Designing a nanobody against a putative quinol monooxygenase

A lysine on one strand of the target places a positive charge beside a patch of hydrophobic side chains. The target is a putative quinol monooxygenase from Alphaproteobacteria, possibly a single domain of it, and the binder is a nanobody. All structures and outcomes here come from calculation, not experiment.

Target sequence: MFAVTVTFQVDPSQITPFKAAMRINAQSTLTQEEGCRQFDVCTTPERPSEVFLYEIYDNEAAFKSHMTTSHFEAFGQATKGMVISKDVKLFSEVQR

Starting nanobody: QVQLVESGGGSVQAGGSLRLSCAASGTLGDFDTLGWFRQAPGKEREGVAALNLDYGVTYYADSVKGRFTVSLDNAKNTVYLQMNSLKPEDTALYYCAAQDVDLLDITKARNFDYWGQGTQVTVSA

Predicted structure:
């Protein structure tokens, strides 16, 4: 298994359309990609402009394939200019 | 405006090596994906390699896997393409390209918004 974590800090004026685009991306990934095992979109009222992703794929190749999908491209285009910062971590070892 | 400038092209015998460089006038970290494309005479421009800067992952066309390596030097604000075991079929004009989207699909050149002028690579039999 291959895990990906992403923490977005989003422009507060654009958080609502960002979350809408992210919901579509998460649903498309879960329904269209056989190699995606989990895709969680996490938020909290205390940090209203922060969005945390927890993603699990079969392997690194499955994650690279995710980055070639039309829904991943659509998410990137729809959210262009909305993100203040993005912190990404990749994990090649996952124990459940 | 961001400008991309390639260098390091030249002529080499088959089996040789070259390293291409792509320098940016702006910060490379402002882009999500950097790519290398090539165009041989009479052929369509094709994707060779990509580096996604946010995720730190790479992609290679099947024709160059194991021979070419893309890398980033953050300190020099420069992306490299190391080309080993060169073949006459690798003869082309090589372009550096960039986009503001986290995408590894290099089959779609139209998704790249910023392009260099190209550097010629010629591989003799």
């Amino acid at each position: 298994m291959f895990a990906v974590t992403v923490t977005f800090q989003v422009d507060p004026s654009q958080i609502t359309p960002f979350k809408a685009a992210m919901r579509i991306n998460a649903q498309s990934t879960l329904t269209q990609e056989e190699g995606c095992r989990q895709f969680d979109v996490c938020t909290t009222p205390e940090r209203p402009s922060e969005v945390f992703l927890y993603e699990i794929y079969d392997n690194e190749a499955a994650f690279k394939s995710h980055m070639t999908t039309s829904h991943f491209e659509a998410f990137g285009q729809a959210t262009k200019g909305m993100v203040i910062s993005k912190d990404v971590k990749l994990f090649s070892e996952v124990q459940r | 405006q961001v400008q991309l400038v390639e260098s390091g092209g030249g002529s080499v015998q088959a089996g040789g090596s070259l390293r291409l460089s792509c320098a940016a006038s702006g910060t490379l970290g402002d882009f999500d994906t950097l790519g290398w494309f090539r165009q041989a005479p009479g052929k369509e421009r094709e994707g060779v390699a990509a580096l996604n800067l946010d995720y730190g992952v790479t992609y290679y066309a099947d024709s160059v896997k194991g021979r070419f390596t893309v890398s980033l030097d953050n300190a020099k604000n420069t992306v490299y393409l190391q080309m080993n075991s060169l073949k006459p079929e690798d003869t082309a004009l090589y372009y550096c390209a960039a986009q503001d989207v986290d995408l590894l699909d290099i089959t779609k050149a139209r998704n790249f918004d910023y392009w260099g002028q190209g550097t010629q690579v010629t591989v003799s039999a």

Numbering runs sequentially along each chain, not by an antibody scheme. Initially, the binder's CDR2 loop lies against the target's strand residues Val4, Val6, Lys86 and Val88 and helical residues Phe63, Lys64 and Met67. CDR3 follows the helical surface from Lys64 to Gly76 and also reaches target Lys80 and Lys86. Every substitution is in the binder, and each candidate is made from and compared with the template, the leading design at that point.

1. Problem: What does Asp102Ile, in CDR3, do to binding? Solution: It is predicted to diminish binding greatly, so the template stays. Asp102 rests against target Phe72 and forms a salt bridge with Lys86, whereas the candidate cannot be placed reliably. Isoleucine might suit an aromatic neighbor, but it cannot pair with lysine, and the charge probably matters more.

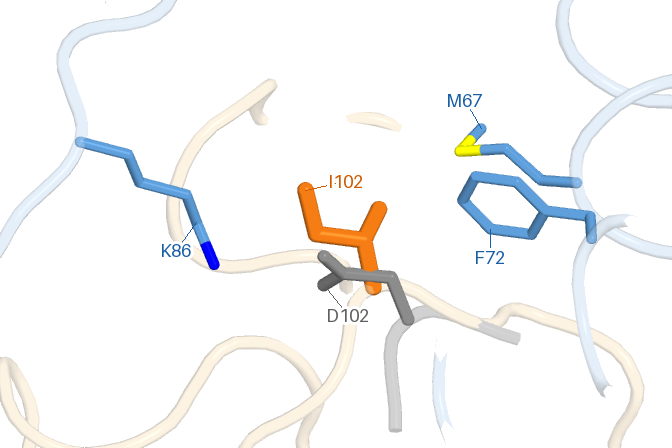
Asp102Ile near target Met67, Phe72 and Lys86, with the old side chain gray, the new one orange and target residues blue. In every panel, a dashed line is a polar contact in that particular model; the text counts only contacts that most of the models share.

2. Problem: How does Asp54Val, in CDR2, fare? Solution: It scores far below the template and is dropped. Asp54 also lies against target Lys86 in a salt bridge, and with valine no dependable arrangement emerges. The lysine apparently needs both of its acidic partners.

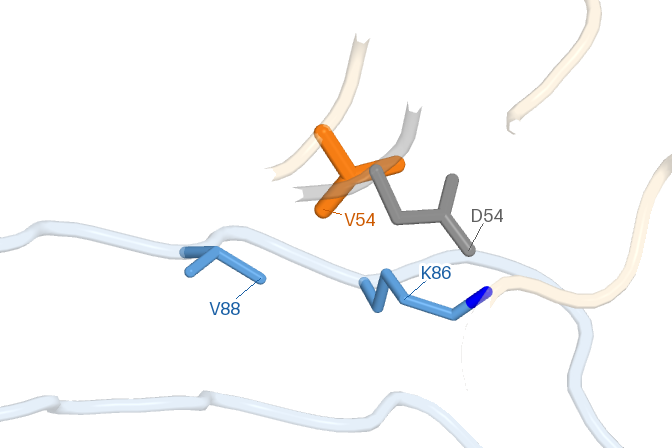
Asp54Val with target Lys86 and Val88.

3. Problem: What follows from Val57Arg/Asp102Trp, in CDR2 and CDR3? Solution: The calculation strongly disfavors the pair, and neither is kept. Val57 normally touches target Lys64 and Met67, but the new complex is too uncertain to read. Arginine could repel Lys64, while tryptophan removes a charge partner of Lys86. Their effects cannot be separated.

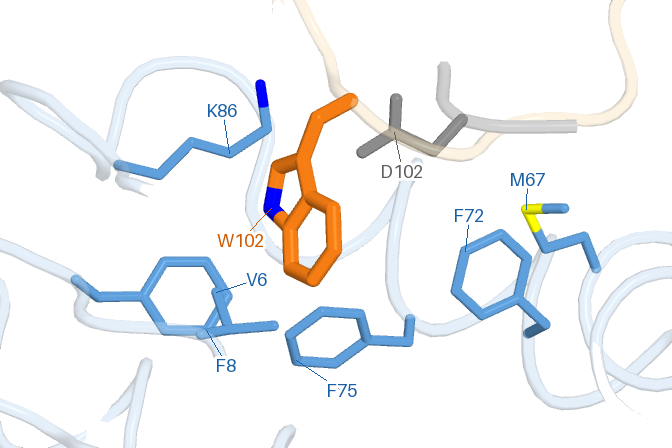
Asp102Trp among target Val6, Phe8, Met67, Phe72, Phe75 and Lys86.

4. Problem: What is the effect of Thr58Asp/Arg110Asp, in CDR2 and CDR3? Solution: The pair is predicted to strengthen binding and becomes the template. Asp58 keeps threonine's backbone hydrogen bond to target Lys64 and adds a salt bridge to it. Position 110 has no lasting target contact before or after. The new charge pair is a plausible explanation, though neither substitution is tested alone.

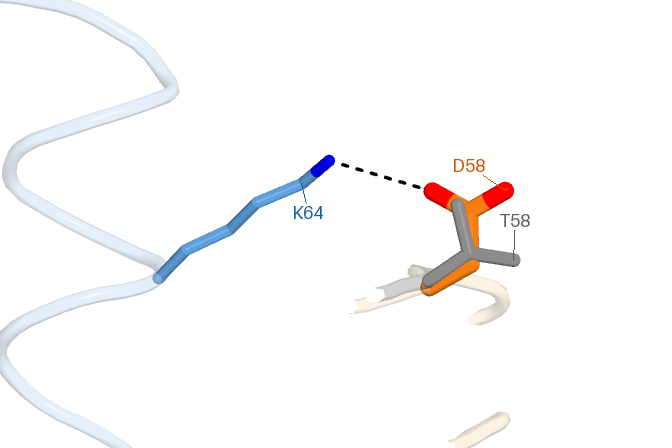
Thr58Asp beside target Lys64.

5. Problem: How does Tyr55Val/Asp105Tyr, in CDR2 and CDR3, compare with the template? Solution: It scores far lower and is set aside. Tyr55 covers target Val4, Phe63, Met67 and Val88, and Asp105 leans on Thr68. The candidate has no trustworthy placement. Valine may be too small for that hydrophobic patch, but the change at 105 could also be responsible.

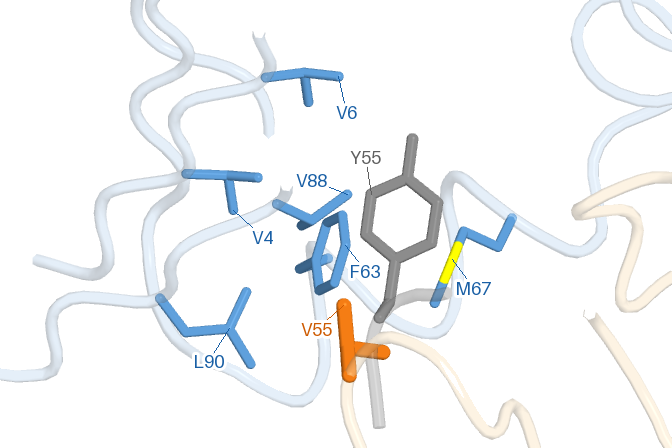
Tyr55Val facing target Val4, Val6, Phe63, Met67, Val88 and Leu90.

6. Problem: What happens with Val57Phe/Asp102Asn/Asp105Leu, spanning CDR2 and CDR3? Solution: Binding is predicted to weaken sharply, and the template stands. Phe57 retains target Lys64 and Met67 and reaches Glu60 and Phe63. However, Asn102 gives up Phe72 and the salt bridge, only grazing Lys86, and Leu105 leaves Thr68 to brush Met67.

Elsewhere, binder Asp32 pairs with target Lys86, Val101 meets Lys80 and Lys108 settles against Glu73, while Leu104 loses its backbone hydrogen bond with Met67. The added contacts seem not to repay the polar interactions lost.

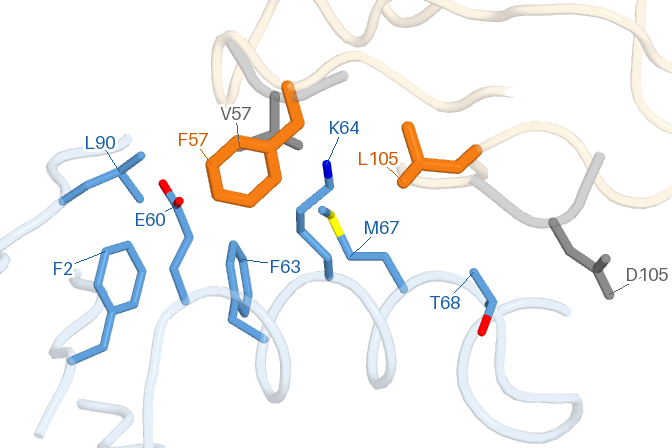
Val57Phe and Asp105Leu near target Glu60, Phe63, Lys64, Met67 and Thr68.

7. Problem: Where does Val101Glu/Leu103Ile/Asp105Phe, all in CDR3, leave the design? Solution: It is heavily disfavored by the calculation and discarded. In the template, Val101 touches target Gly76, Leu103 touches Thr68 and Glu73, and Asp105 touches Thr68. The candidate's position is unresolved. Extra negative charge near Glu73, altered branching or aromatic bulk could each disturb the loop's fit.

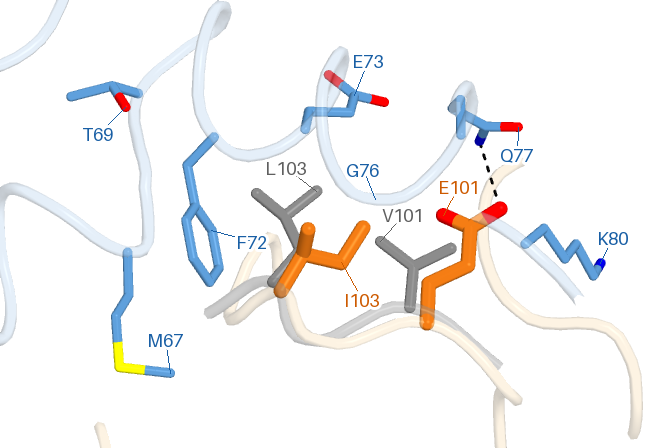
Leu103Ile and Val101Glu near target Met67, Phe72, Glu73, Gly76, Gln77 and Lys80.

8. Problem: What does Asp105Lys, in CDR3, do by itself? Solution: It is predicted to diminish binding markedly and is not kept. Lysine lies against target Thr68 just as aspartate does, so the contacts do not explain the result. Aspartate may help shape the loop or balance nearby charges.

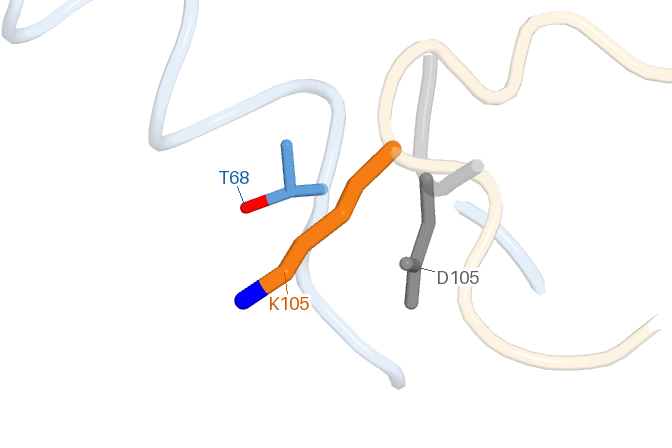
Asp105Lys beside target Thr68.

9. Problem: How is Leu104Trp, in CDR3, judged? Solution: It scores far below the template, which remains. Leu104 fits against target Lys64 and Met67, and its backbone hydrogen-bonds to that of Met67. With tryptophan, no credible complex is found. The large ring may keep the two backbones from approaching.

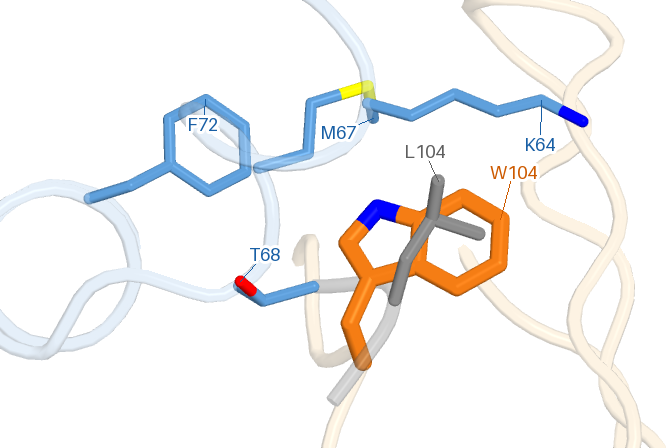
Leu104Trp near target Lys64, Met67, Thr68 and Phe72.

10. Problem: What comes of Asp54Ser/Tyr55His, neighbors in CDR2? Solution: The pair is predicted to weaken binding greatly and is dropped. Ser54 loses target Lys86 and finds no steady replacement. His55 keeps Val88 and reaches Leu90 but leaves Val4, Phe63 and Met67.

The binder shifts: its Val57, Leu103 and Leu104 gain target Phe63, Phe8 and Gly76, respectively, while its Asn52, Asp102 and Leu103 lose Met67, Phe72 and Glu73. This suggests that the original pair helps hold both loops in register.

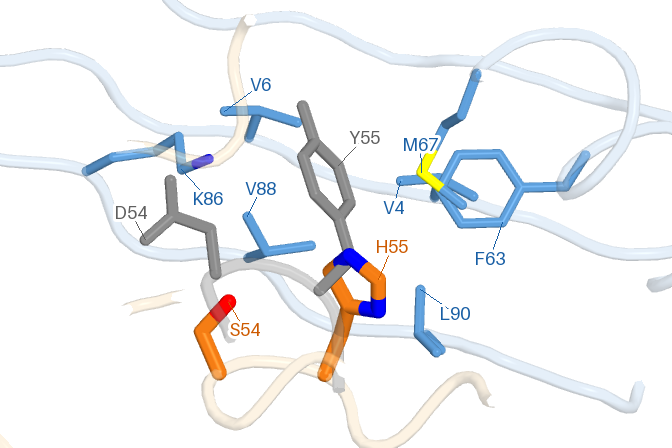
Tyr55His and Asp54Ser near target Val4, Phe63, Met67, Lys86, Val88 and Leu90.

11. Problem: How does Asp54Tyr/Tyr55Trp/Asp102Arg, across CDR2 and CDR3, perform? Solution: The calculation strongly disfavors it, leaving the template in place. Both aspartates that pair with target Lys86 are gone, and the binding geometry is uncertain. Arginine may repel that lysine, and larger rings may crowd the hydrophobic patch, but no single cause is isolated.

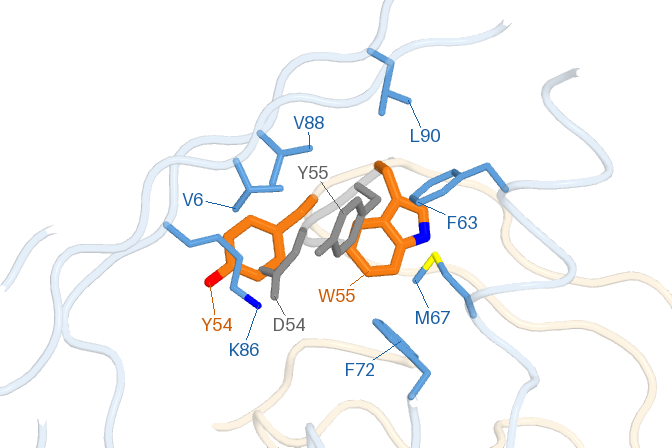
Tyr55Trp and Asp54Tyr, overlaid on the template's pose, near target Phe63, Met67, Phe72, Lys86 and Val88.

12. Problem: What is the result of Asp113Glu, in CDR3? Solution: Predicted binding is essentially unchanged, so the template is retained. Asp113 pairs with target Lys80 in the starting design but has no stable contact in this template. The longer glutamate restores that salt bridge. An exposed pair at the rim may gain little over contact with water.

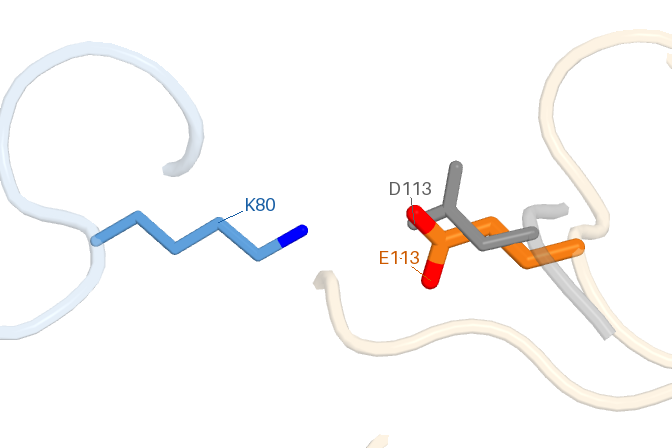
Asp113Glu beside target Lys80.

13. Problem: What does Tyr55Leu/Asp102Gln/Lys108Ile, in CDR2 and CDR3, bring? Solution: It scores far below the template and is rejected. It removes the ring over target Phe63 and Val88, a salt bridge to Lys86, and binder Lys108's salt bridge to Glu73. No reliable placement remains, and any of these losses could contribute.

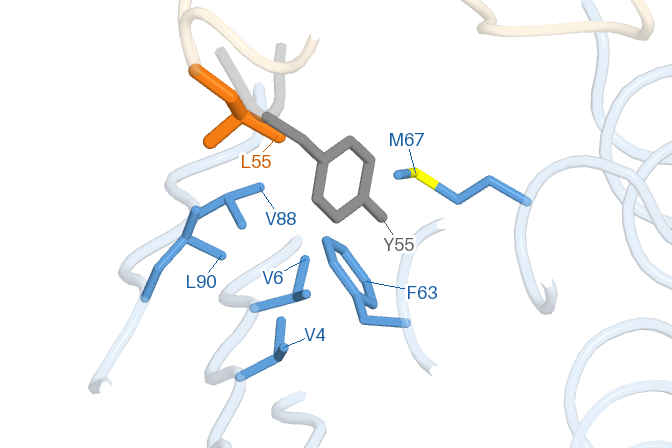
Tyr55Leu facing target Val4, Val6, Phe63, Met67, Val88 and Leu90.

14. Problem: What happens with Asp54Glu, in CDR2? Solution: It is predicted to diminish binding severely, and aspartate stays. Glutamate preserves the charge that pairs with target Lys86, yet the complex cannot be modelled with confidence. Taken with Asp54Val, this suggests that the position needs both a negative charge and a short reach.

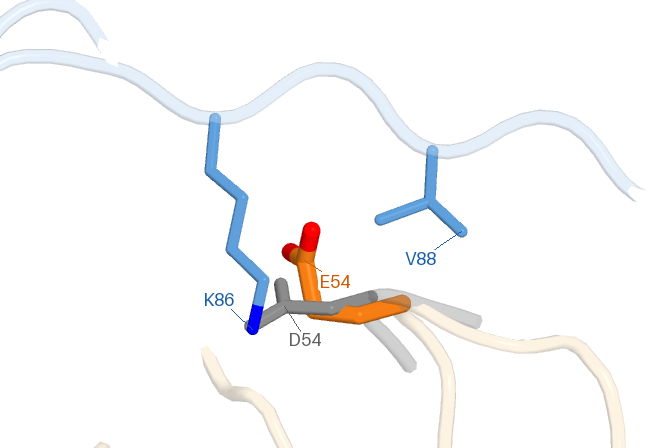
Asp54Glu with target Lys86 and Val88.

15. Problem: How does Leu103Ser, in CDR3, affect the design? Solution: It is predicted to boost binding greatly and becomes the template. Leucine touches target Thr68 and Glu73, and serine keeps only Glu73. Binder Val101 gains target Gln77, Leu104 loses Lys64, and Asp105 comes close to the like-charged Glu73.

These contacts do not readily explain the gain. A small polar side chain may suit this polar surface better, or let the loop settle with less strain.

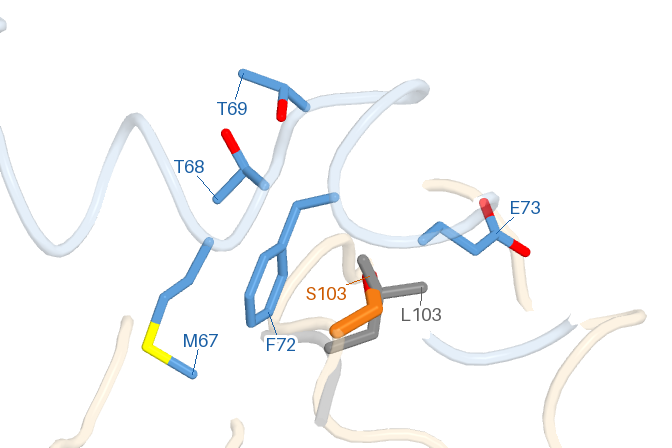
Leu103Ser near target Met67, Thr68, Thr69, Phe72 and Glu73.

16. Problem: What is the effect of Gly29Ser/Val101Asn/Asn111Arg, in CDR1 and CDR3? Solution: The calculation favors this candidate, and all three substitutions are carried forward. Position 29 has no consistent target contact either way. Asn101 trades valine's contacts with target Gly76 and Gln77 for contact with Glu73 and a hydrogen bond to its backbone.

Arg111 lies along target Glu73, replacing asparagine's hydrogen bond with a salt bridge, and binder Asp105 no longer sits close to that glutamate. Better polar matching around Glu73 probably helps, though the credit cannot be divided.

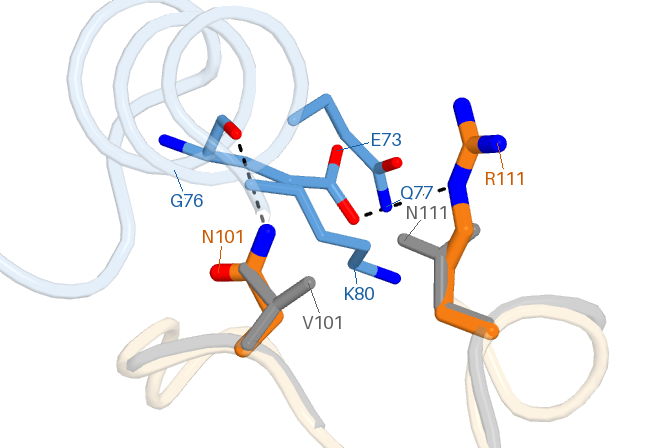
Val101Asn and Asn111Arg near target Glu73, Gly76, Gln77 and Lys80.

17. Problem: How does Tyr55Asp/Asp105Glu, in CDR2 and CDR3, turn out? Solution: It is predicted to weaken binding drastically, so the template holds. Tyr55 now covers target Phe63, Met67, Phe72 and Val88, and Asp105 still meets Thr68. The candidate has no convincing placement. A charge in the hydrophobic patch is probably costly, although lengthening residue 105 may also hurt.

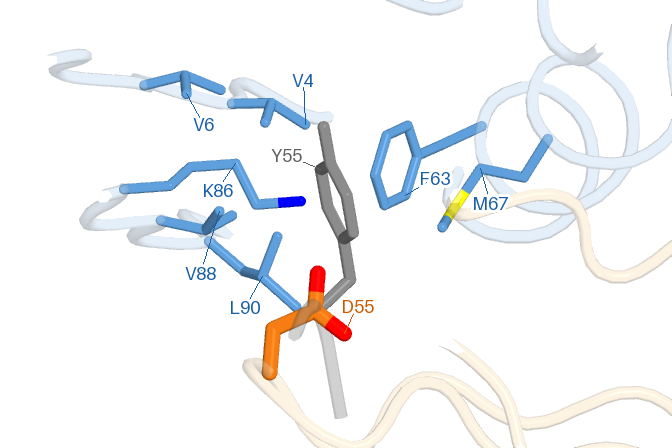
Tyr55Asp near target Val4, Val6, Phe63, Met67, Lys86 and Val88.

The best design overall is candidate 16, which carries Gly29Ser/Thr58Asp/Val101Asn/Leu103Ser/Arg110Asp/Asn111Arg. It scores far above the starting nanobody, and its interface is predicted with confidence.

Final sequence: QVQLVESGGGSVQAGGSLRLSCAASGTLSDFDTLGWFRQAPGKEREGVAALNLDYGVDYYADSVKGRFTVSLDNAKNTVYLQMNSLKPEDTALYYCAAQDNDSLDITKADRFDYWGQGTQVTVSA

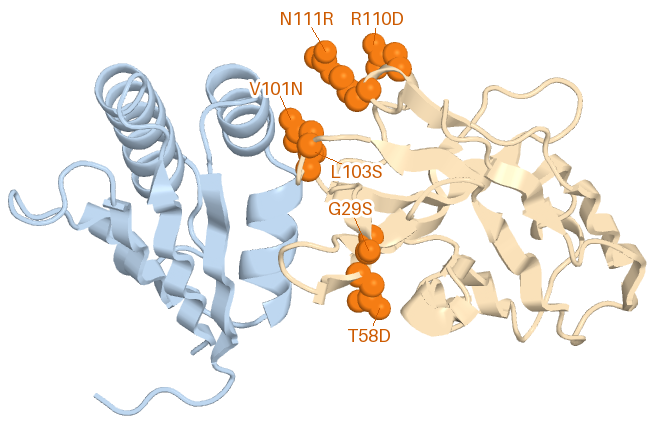
The whole final complex, with the target pale blue, the binder pale orange and side chains that differ from the start as orange spheres.

For this target, the predictions favor aspartates at binder positions 54 and 102, both paired with target Lys86. They favor keeping Tyr55 over the patch formed by target Phe63, Met67, Phe72 and Val88, although that tyrosine is only ever replaced alongside other residues. Binder Asn52, Val57 and Leu104 surround target Met67, with Leu104 also bonding to its backbone, while Asp105 and Tyr59 rest on target Thr68.

Along the helical surface, the predictions favor a small polar serine at binder position 103, the largest gain and the only one isolated. With less certainty about individual credit, they favor an acid at 58 for target Lys64, and a hydrogen-bonding amide at 101 and a positive side chain at 111 for target Glu73.

The calculations argue against removing either acid beside target Lys86, lengthening binder Asp54, putting a bulky ring at 104 or reversing the charge at 105. An extra contact is no guarantee of progress, since restoring the salt bridge to target Lys80 leaves predicted binding about the same.